# Side-chain substitutions in a nanobody against Arabidopsis capping protein alpha

The site considered here, on F-actin-capping protein subunit alpha from Arabidopsis thaliana, poses a problem of mixed chemistry. Its strands and helices present nonpolar surface alongside charged side chains and polar loops. A binder has to cover the first while leaving the polar groups with either water or a suitable partner.

All structures and outcomes here are computed by a prediction model, and none is measured in an assay.

Target sequence: MADEEDELLETELSYDQKKEIAKWFFLNAPAGEINYVAKDLKAVLSDEEVYNEAAMEAFPVYNKTHMICLEMPSGAGDVIVSSYSEINENEYLDPRTAQVAIVDHVKQICTKVRPANDEELPSLYIEEYRYALDAEIQRYVSESYPKGMSAVNCVKGKDNEGPGSDFELVVIITAMRLSPQNFCNGSWRSVWNIDFQDESQVLDIKGKLQVGAHYFEEGNVELDAKKDFQDSTIFQSADDCAIAIANIIRHHETEYLASLEVAYSKLPDNTFKDLRRKLPVTRTLFPWQNTLQFSLTREVEKELGLGK

Starting nanobody: ELQLVESGGGLVQAGGSLTVSCAASGFTFSTAAMAWSRQAPGKERELVATITSGGDTYYADTVKGRFTISRDNAKNTLYLQMNSLKPEDTAMYYCAASSPLWRMIEYGREYDRWGQGTQVTVSG

In silico complex, binder last:
Amino acid sequence: MADEEDELLETELSYDQKKEIAKWFFLNAPAGEINYVAKDLKAVLSDEEVYNEAAMEAFPVYNKTHMICLEMPSGAGDVIVSSYSEINENEYLDPRTAQVAIVDHVKQICTKVRPANDEELPSLYIEEYRYALDAEIQRYVSESYPKGMSAVNCVKGKDNEGPGSDFELVVIITAMRLSPQNFCNGSWRSVWNIDFQDESQVLDIKGKLQVGAHYFEEGNVELDAKKDFQDSTIFQSADDCAIAIANIIRHHETEYLASLEVAYSKLPDNTFKDLRRKLPVTRTLFPWQNTLQFSLTREVEKELGLGK
Amino acid sequence: ELQLVESGGGLVQAGGSLTVSCAASGFTFSTAAMAWSRQAPGKERELVATITSGGDTYYADTVKGRFTISRDNAKNTLYLQMNSLKPEDTAMYYCAASSPLWRMIEYGREYDRWGQGTQVTVSG
């Protein structure tokens, strides 16, 4: 796809070209910042219909990817917007309250709720496991992620009414903090797929962890660290499984955060303030560990001399 | 339930000593960075002392040499030993903690868990 700057310099862009560029900016907005991008795009785009169509196409993808939390009007807390809770593009299940949130993606609000129907909920057999796990995860999140949110969804096998068939639960953990006073915004997302295998009597556990940070003092730097995990435990009672799964999750997430903190401690104290002065001709690449992925903005990469 | 509960405040004579403590629950104490802050009436809150999870300490110049921060990870308790107290030390003393995630991202600039405080009054 052509570079946005090149397209703006030489020729008047078509409707579709403008729309795709706008969508790219929306979809690449840092966690929690899509509305700042929207304000900037609205100021730059003269064609309101291009803006509206791009927003309508991009916000649903952005909201699900970032697993945004929306306050439900019922006073029951928040719903997490994700592909794991999705009933359709505008409806998302909160399994904790058995309600379906109706979402306006562009406004990023939950406009109303309805009760979930029976086909949208797991069987009572699976619900015992889901509920027990949800309780243990909520305790873990309250201890480890200030103002963090979690959800446990059944994503496969929800009609299973007893032993004899497999089912899958997904744990979502999300936290976000906007700290403009420190010129940074940060996010955590973790997703744990737990495959309850009846024949083998084993739980296969797969985790995908992601830390994002956006630093905007005297420039723009985005950090994006991802890590995958795999583990297993014995298929037991709902309560025993919940405890074992939560302990596995706590172990891996604690170890990952410790490894990230070590990587961060190797950064120079004035990393973003001193970059321009340090190497006017060449830049020193930061050492990266296997568990950390680091992405810089193009402007900072040029100033640091980092190549792709 | 996440809680930081301070205790041990009270009235003490200038030149005296006092130990305040903070009982922590509802989070992993051993990995948290901990701090004491204080706020005198009509003044801004002041960071008094910090201690990392590894035991490294920092003190404000106004208390260095007189105050000692320590932690007991087995008891989930943070301490501040205050010696050679001055009337200027009169304040509400707050226990604070930072989570590993936000401590890392924010370079230790913020504490995200606070207690309700314990009053220390130093009479001249």
């Amino acid at each position: 796809m052509a570079d946005e700057e090149d397209e703006l310099l030489e020729t008047e862009l078509s409707y579709d070209q403008k729309k795709e560029i706008a969508k790219w900016f929306f979809l690449n907005a840092p966690a929690g910042e899509i509305n700042y991008v929207a304000k900037d795009l609205k100021a730059v785009l003269s064609d309101e219909e291009v803006y509206n169509e791009a927003a309508m196409e991009a916000f649903p993808v952005y909201n699900k990817t970032h697993m945004i939390c929306l306050e439900m009007p019922s006073g029951a807390g928040d719903v997490i917007v994700s592909s794991y809770s999705e009933i359709n593009e505008n409806e998302y299940l909160d399994p904790r309250t058995a309600q379906v949130a109706i979402v306006d993606h562009v406004k990023q609000i939950c406009t109303k709720v309805r009760p979930a129907n029976d086909e949208e909920l797991p069987s009572l057999y699976i619900e015992e496991y889901r509920y027990a796990l949800d309780a243990e995860i909520q305790r873990y999140v309250s201890e480890s992620y200030p103002k963090g949110m979690s959800a446990v969804n059944c994503v496969k096998g929800k009609d299973n009414e007893g032993p004899g068939s497999d089912f899958e639960l997904v744990v979502i953990i999300t936290a976000m903090r906007l700290s403009p006073q420190n010129f940074c915004n940060g996010s955590w997302r973790s997703v744990w797929n737990i495959d309850f295998q009846d024949e083998s009597q084993v739980l296969d556990i797969k985790g995908k962890l992601q830390v994002g940070a956006h630093y905007f003092e005297e420039g723009n730097v985005e950090l994006d660290a991802k890590k995958d995990f795999q583990d297993s435990t014995i298929f037991q009672s709902a309560d025993d499984c919940a405890i074992a799964i939560a302990n596995i999750i706590r172990h891996h997430e604690t170890e990952y955060l410790a490894s990230l903190e070590v990587a961060y401690s190797k950064l120079p104290d004035n990393t973003f303030k001193d970059l321009r002065r340090k190497l006017p001709v060449t830049r020193t690449l930061f050492p990266w560990q296997n568990t950390l992925q680091f992405s810089l903005t193009r402007e900072v990469e040029k100033e640091l001399g980092l190549g792709k | 339930e996440l809680q930081l509960v301070e205790s041990g405040g009270g009235l003490v004579q200038a030149g005296g000593s006092l130990t305040v403590s903070c009982a922590a629950s509802g989070f992993t104490f051993s990995t948290a960075a901990m701090a004491w802050s204080r706020q005198a009436p009509g003044k801004e809150r002041e960071l008094v002392a910090t201690i990392t999870s590894g035991g490294d300490t920092y003190y404000a110049d106004t208390v260095k040499g007189r105050f000692t921060i320590s932690r007991d990870n087995a008891k989930n308790t943070l301490y501040l030993q205050m010696n050679s107290l001055k009337p200027e030390d009169t304040a509400m003393y707050y226990c604070a903690a930072s989570s590993p995630l936000w401590r890392m991202i924010e370079y230790g600039r913020e504490y995200d868990r606070w207690g309700q405080g314990t009053q220390v009054t130093v009479s001249g």

Numbering is sequential along each chain and follows no antibody scheme. Each round alters the parent, the best design so far, and is compared with it.

## Round 1: Y107M

With Y107M in CDR3, the third antigen-binding loop, the nanobody is a slightly better predicted binder and becomes the parent. Tyr107 lies against the target's aromatic Tyr215, Tyr264 and Phe272, whereas Met107 makes no lasting contact in this model. The binder also shifts on the target. A flexible side chain may ease that adjustment, but the contacts alone do not explain the gain.

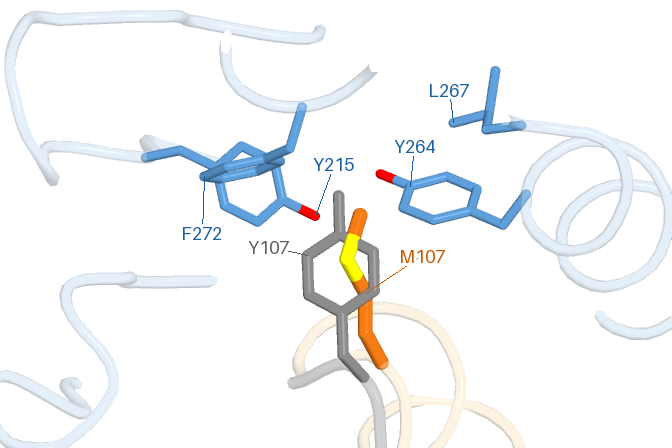
Y107M near target Tyr215, Tyr264, Leu267 and Phe272, with the old side chain in gray, the new one in orange and target residues in blue. Only one of the repeated predictions is pictured each time, with dashes for its possible hydrogen bonds; the text follows the consensus of the predictions, so the two can differ.

## Round 2: M104L

M104L, also in CDR3, is predicted to impair binding, so Met104 stays. Both side chains meet the target's helical Leu260, Glu261 and Tyr264. With leucine the binder repositions, and its Thr50 and Thr52 reach target Val281 and Thr282, respectively. Leucine's branched end may sit less comfortably against the helix, although its unchanged partners offer no clear explanation. Added contacts need not mean a better design.

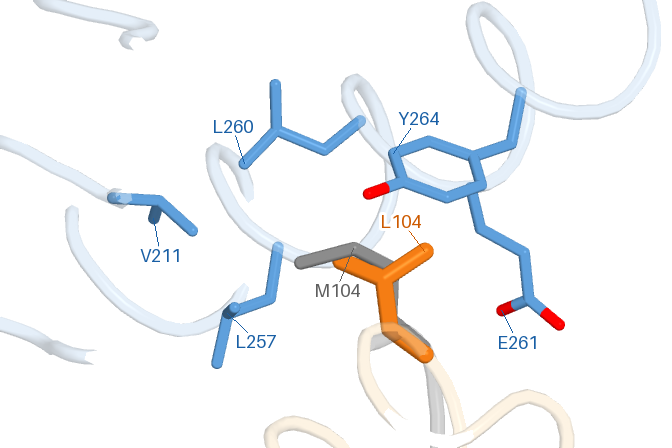
M104L beside target Val211, Leu257, Leu260, Glu261 and Tyr264.

## Round 3: L101H

The CDR3 substitution L101H brings a large predicted loss and is dropped. Leu101 nestles among target Tyr145, Trp188 and Leu257, and with histidine there the model cannot place the binder reliably. The likely reason is that histidine's ring nitrogens need hydrogen-bond partners, which this largely nonpolar patch is ill equipped to supply.

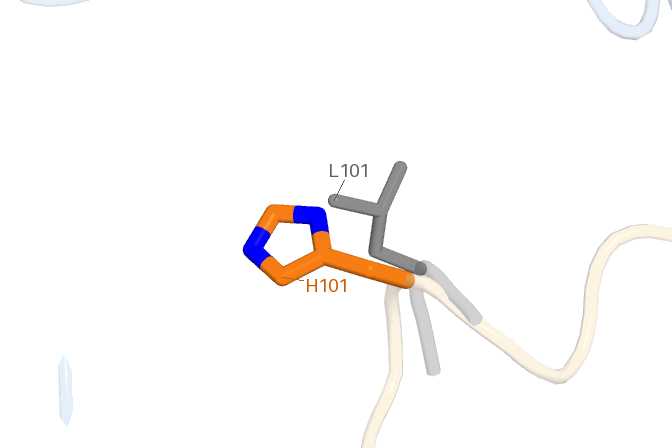
L101H, with the old binder overlaid on the new pose and no target residue near enough to draw.

## Round 4: T28M and M104F

Combining T28M in CDR1 with M104F gives a far poorer predicted binder, and the parent stands. In the parent, Thr28 hydrogen-bonds to target Arg250 and Met104 rests on the helix bearing Leu260. The variant has no dependable binding arrangement. Methionine lacks threonine's hydroxyl, and a rigid phenyl ring may crowd the helix, so either change could be responsible.

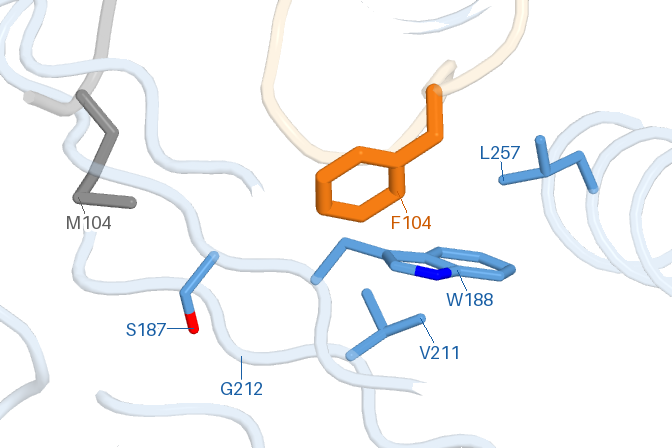
M104F, with the old binder overlaid on the new pose, near target Ser187, Trp188, Val211, Gly212 and Leu257.

## Round 5: A32Y and M104I

A32Y in CDR1, together with M104I, outperforms the parent in silico, and both substitutions carry forward. Ala32 has no stable contact, but the longer Tyr32 hydrogen-bonds to the backbone of target Glu143. Ile104 keeps methionine's partners and adds target Leu257, suggesting that its compact shape fits the helix well. The binder shifts, and its Glu110 loses a hydrogen bond to target Gln181. Both new contacts are plausible contributors, and this round cannot divide the credit.

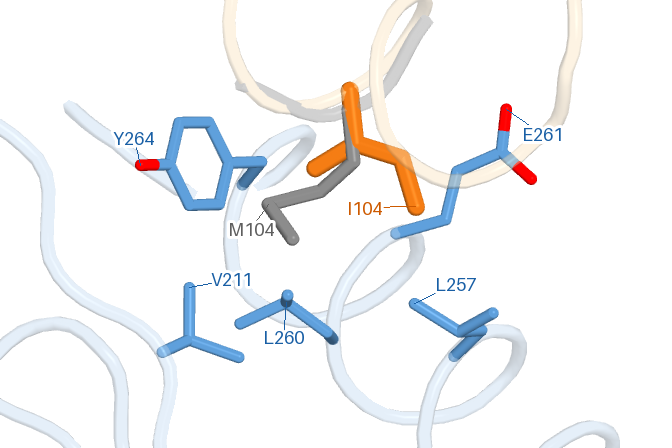
M104I among target Val211, Leu257, Leu260, Glu261 and Tyr264.

## Round 6: T28N and I104M

T28N with I104M is predicted to impair binding severely, and neither is kept. The parent's Thr28 hydrogen-bonds to target Arg250 and, backbone to backbone, to Glu143, while Ile104 covers the helix around Leu257. The variant cannot be positioned with confidence. Asparagine is polar but differs from threonine in reach and backbone preference, which may disturb CDR1. Methionine at 104 is tolerated in earlier parents, but those lack Tyr32, so it cannot be assumed harmless here.

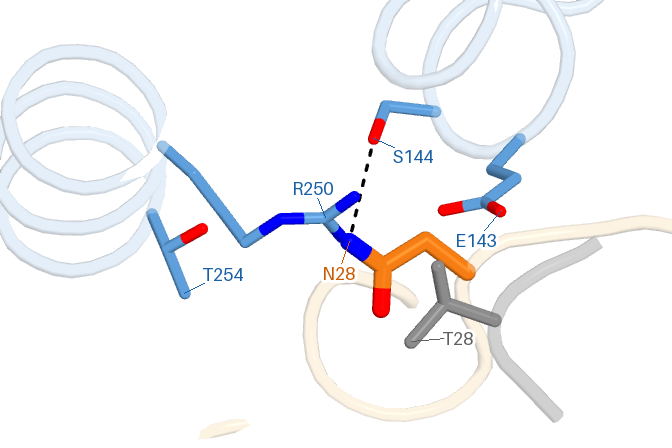
T28N near target Glu143, Ser144, Arg250 and Thr254.

## Round 7: R113N

R113N, at the end of CDR3, leaves predicted binding about the same, and the parent is retained. Neither arginine nor asparagine holds a steady contact here, which probably explains the tolerance. Elsewhere, the binder's Met107 loses touch with target Tyr215, and its Arg109 leaves target Asn182 for the like-charged Arg276, with little net effect.

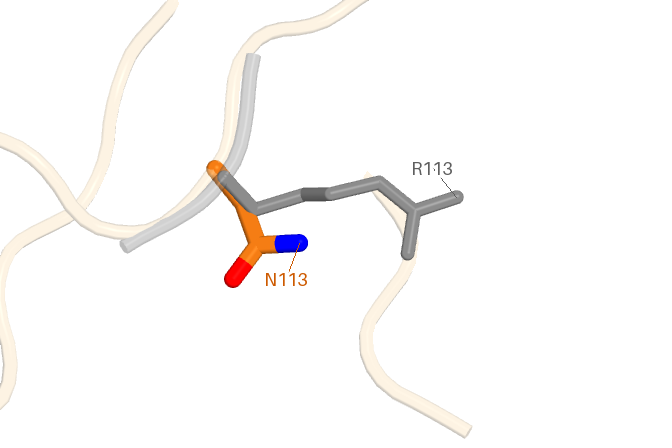
R113N, with no target residue close enough to be shown.

## Round 8: I104M and E106N

The CDR3 pair I104M and E106N underperforms badly in silico and is set aside. Glu106 in the parent forms a salt bridge with target Arg177, hydrogen-bonds to Ser179 and touches Cys184. No trustworthy complex emerges for the variant. Shorter, neutral asparagine cannot replace a salt bridge, which could account for the loss, but the simultaneous removal of Ile104 from the helix confounds that reading.

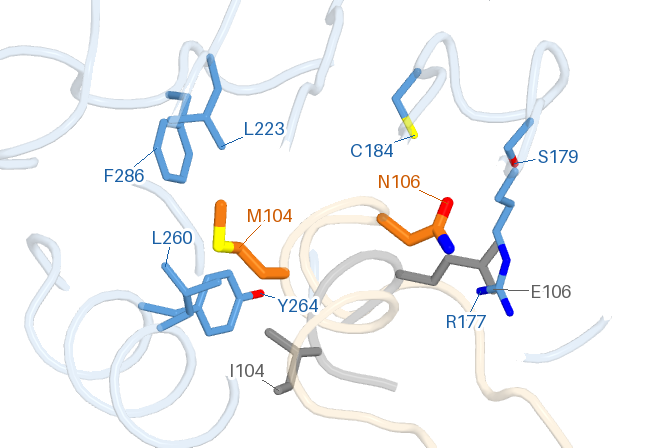
I104M and E106N, with target residues including Arg177, Ser179, Cys184, Leu260 and Tyr264.

## Round 9: R113F

With R113F, predicted binding is essentially unchanged, so Arg113 remains. Unlike arginine, the phenyl ring settles against target Pro146, and the binder's Glu110 regains its hydrogen bond to target Gln181. Aromatic rings often pair well with proline, yet these additions bring no evident advantage here.

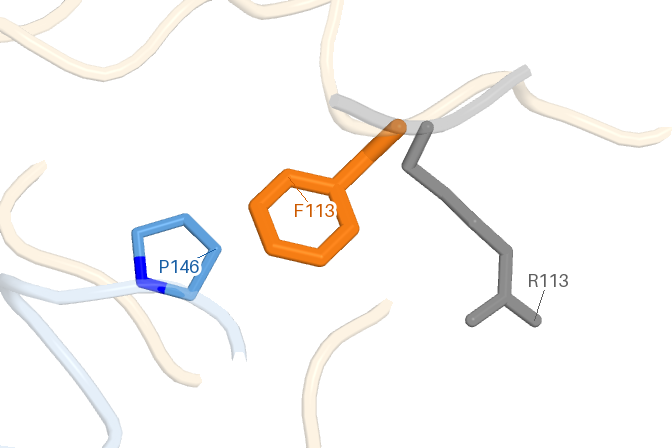
R113F beside target Pro146.

## Round 10: I104M and D112S

A large predicted loss follows from I104M with D112S, both in CDR3, and the parent stays. Asp112 lies against target Pro146 and, like Glu106, pairs with the charge of target Arg177. The variant's placement is too uncertain to assign contacts. Serine removes that charge pairing, a reasonable cause. However, every variant that returns Met104 to this parent fares similarly, so the shared substitution may matter as well.

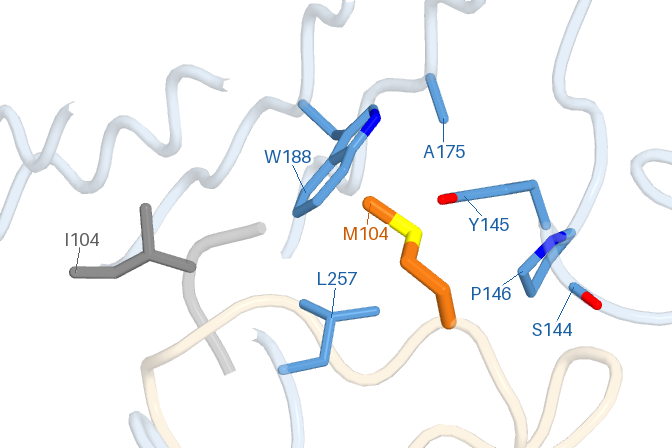
I104M, with the old binder overlaid on the new pose, near target residues including Tyr145, Pro146, Trp188 and Leu257.

## Round 11: R113Y

R113Y yields a slight predicted gain and joins the parent. Tyr113 leans on target Pro146, where arginine makes no steady contact. Phenylalanine reaches the same proline without a clear benefit, so ring packing is not a sufficient explanation. Tyrosine's hydroxyl may suit a partly exposed position, though it has no identified partner on the target.

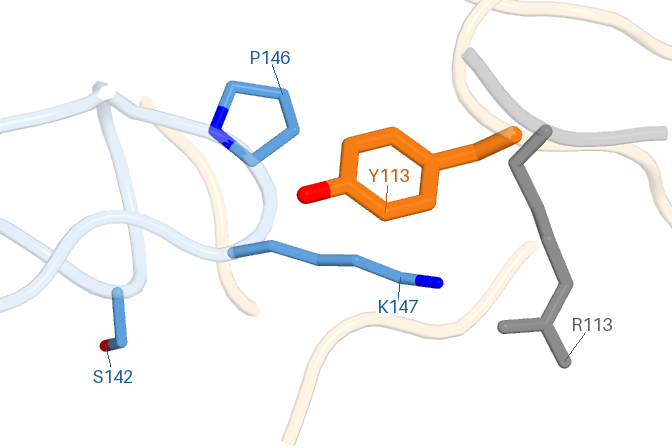
R113Y near target Ser142, Pro146 and Lys147.

## Round 12: I104W

I104W makes a much poorer predicted binder, and isoleucine is kept. Tryptophan retains target Leu260 and Tyr264 and reaches Val211, but gives up Leu257 and Glu261. Its neighbors change too: the binder's Trp102 loses target Pro146, and its Ile105 loses Gly186 and Val211. New contacts from the binder's Ser99, Leu101 and Trp102 do not compensate. The bulky indole appears to displace the surrounding loop.

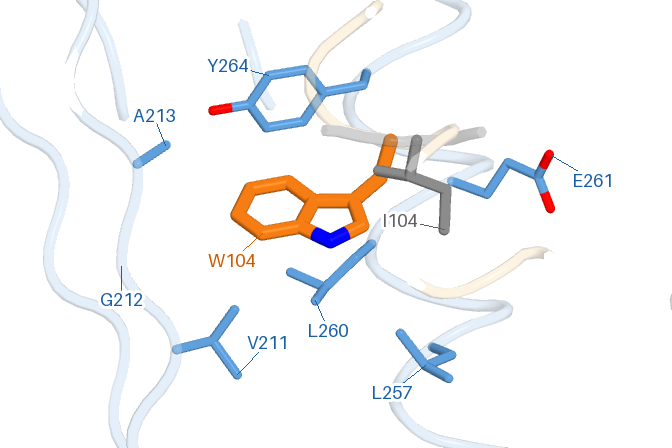
I104W among target residues including Val211, Leu257, Leu260, Glu261 and Tyr264.

## Round 13: Y32V

Y32V underperforms the parent in silico and is not adopted. Valine, short and without a hydroxyl, loses tyrosine's hydrogen bond to the backbone of target Glu143. The binder's Thr28 gains a hydrogen bond to Glu143, but its Phe27 parts from that residue and its Met107 from target Phe272. This supports a contribution from Tyr32 in round 5, although the comparison here is with valine rather than alanine.

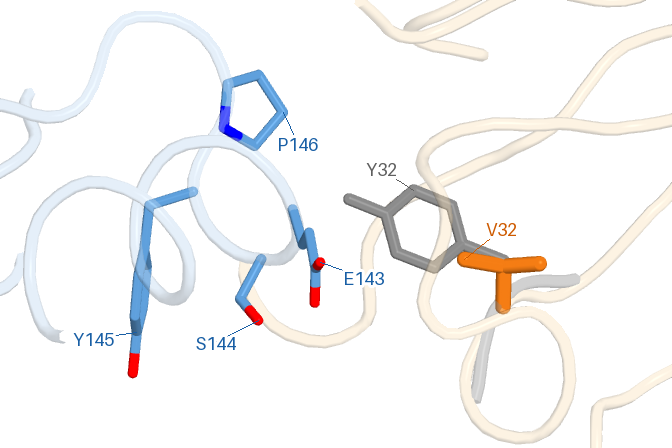
Y32V beside target Glu143, Ser144, Tyr145 and Pro146.

## Round 14: F27N and W102I

Together, F27N in CDR1 and W102I in CDR3 are predicted to impair binding greatly, and both are discarded. In the parent, Phe27 touches target Glu143, while Trp102 spans Pro146, Ala175, Met176, Arg177 and Gly186. The model finds no convincing fit for the variant. Isoleucine cannot cover as much surface as an indole, making W102I the likelier cause, but neither change is tested alone.

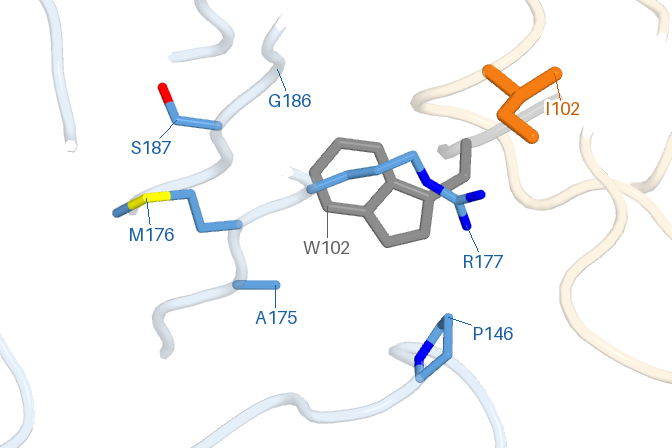
W102I near target Pro146, Ala175, Met176, Arg177, Gly186 and Ser187.

## The resulting design

The best design overall is that of round 11, carrying A32Y, M104I, Y107M and R113Y. It is a far better predicted binder than the start, and its interface is modelled with moderate confidence.

Final sequence: ELQLVESGGGLVQAGGSLTVSCAASGFTFSTYAMAWSRQAPGKERELVATITSGGDTYYADTVKGRFTISRDNAKNTLYLQMNSLKPEDTAMYYCAASSPLWRIIEMGREYDYWGQGTQVTVSG

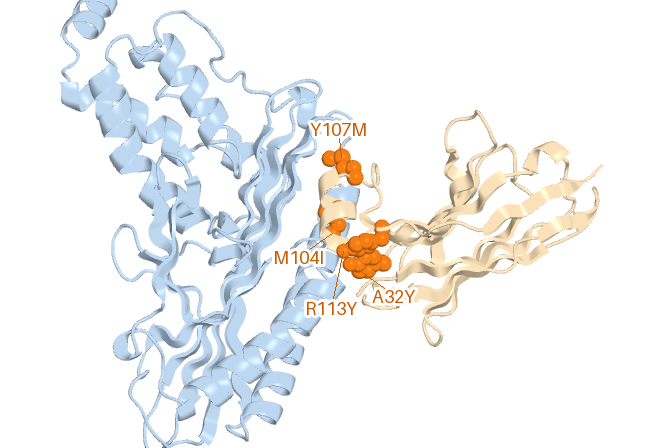
The final complex, with the target in pale blue, the binder in pale orange and side chains that differ from the start as orange spheres.

## What this target wants from a binder

The predictions favor a nonpolar CDR3 core. Leu101 sits by target Tyr145 and Trp188, Trp102 spreads across the strands, Ile104 fits the helix, and Ile105 covers target Gly186 and Val211. Methionine is slightly preferred to tyrosine at 107, and in the final model it contacts the same aromatic cluster.

Around this core, the favored designs keep acidic Glu106 and Asp112 facing target Arg177, and basic Arg103 and Arg109 facing target Glu261 and Glu217, though no round isolates these pairs. CDR1 supplies hydrogen bonds through Thr28 and Tyr32, and tyrosine at 113 adds a small predicted benefit beside target Pro146.

The predictions disfavor histidine at 101, leucine or tryptophan at 104, and valine at 32. With less certainty, because the evidence comes from paired substitutions, they also argue against replacing Thr28, neutralizing the acids at 106 and 112, or removing the rings at 27 and 102.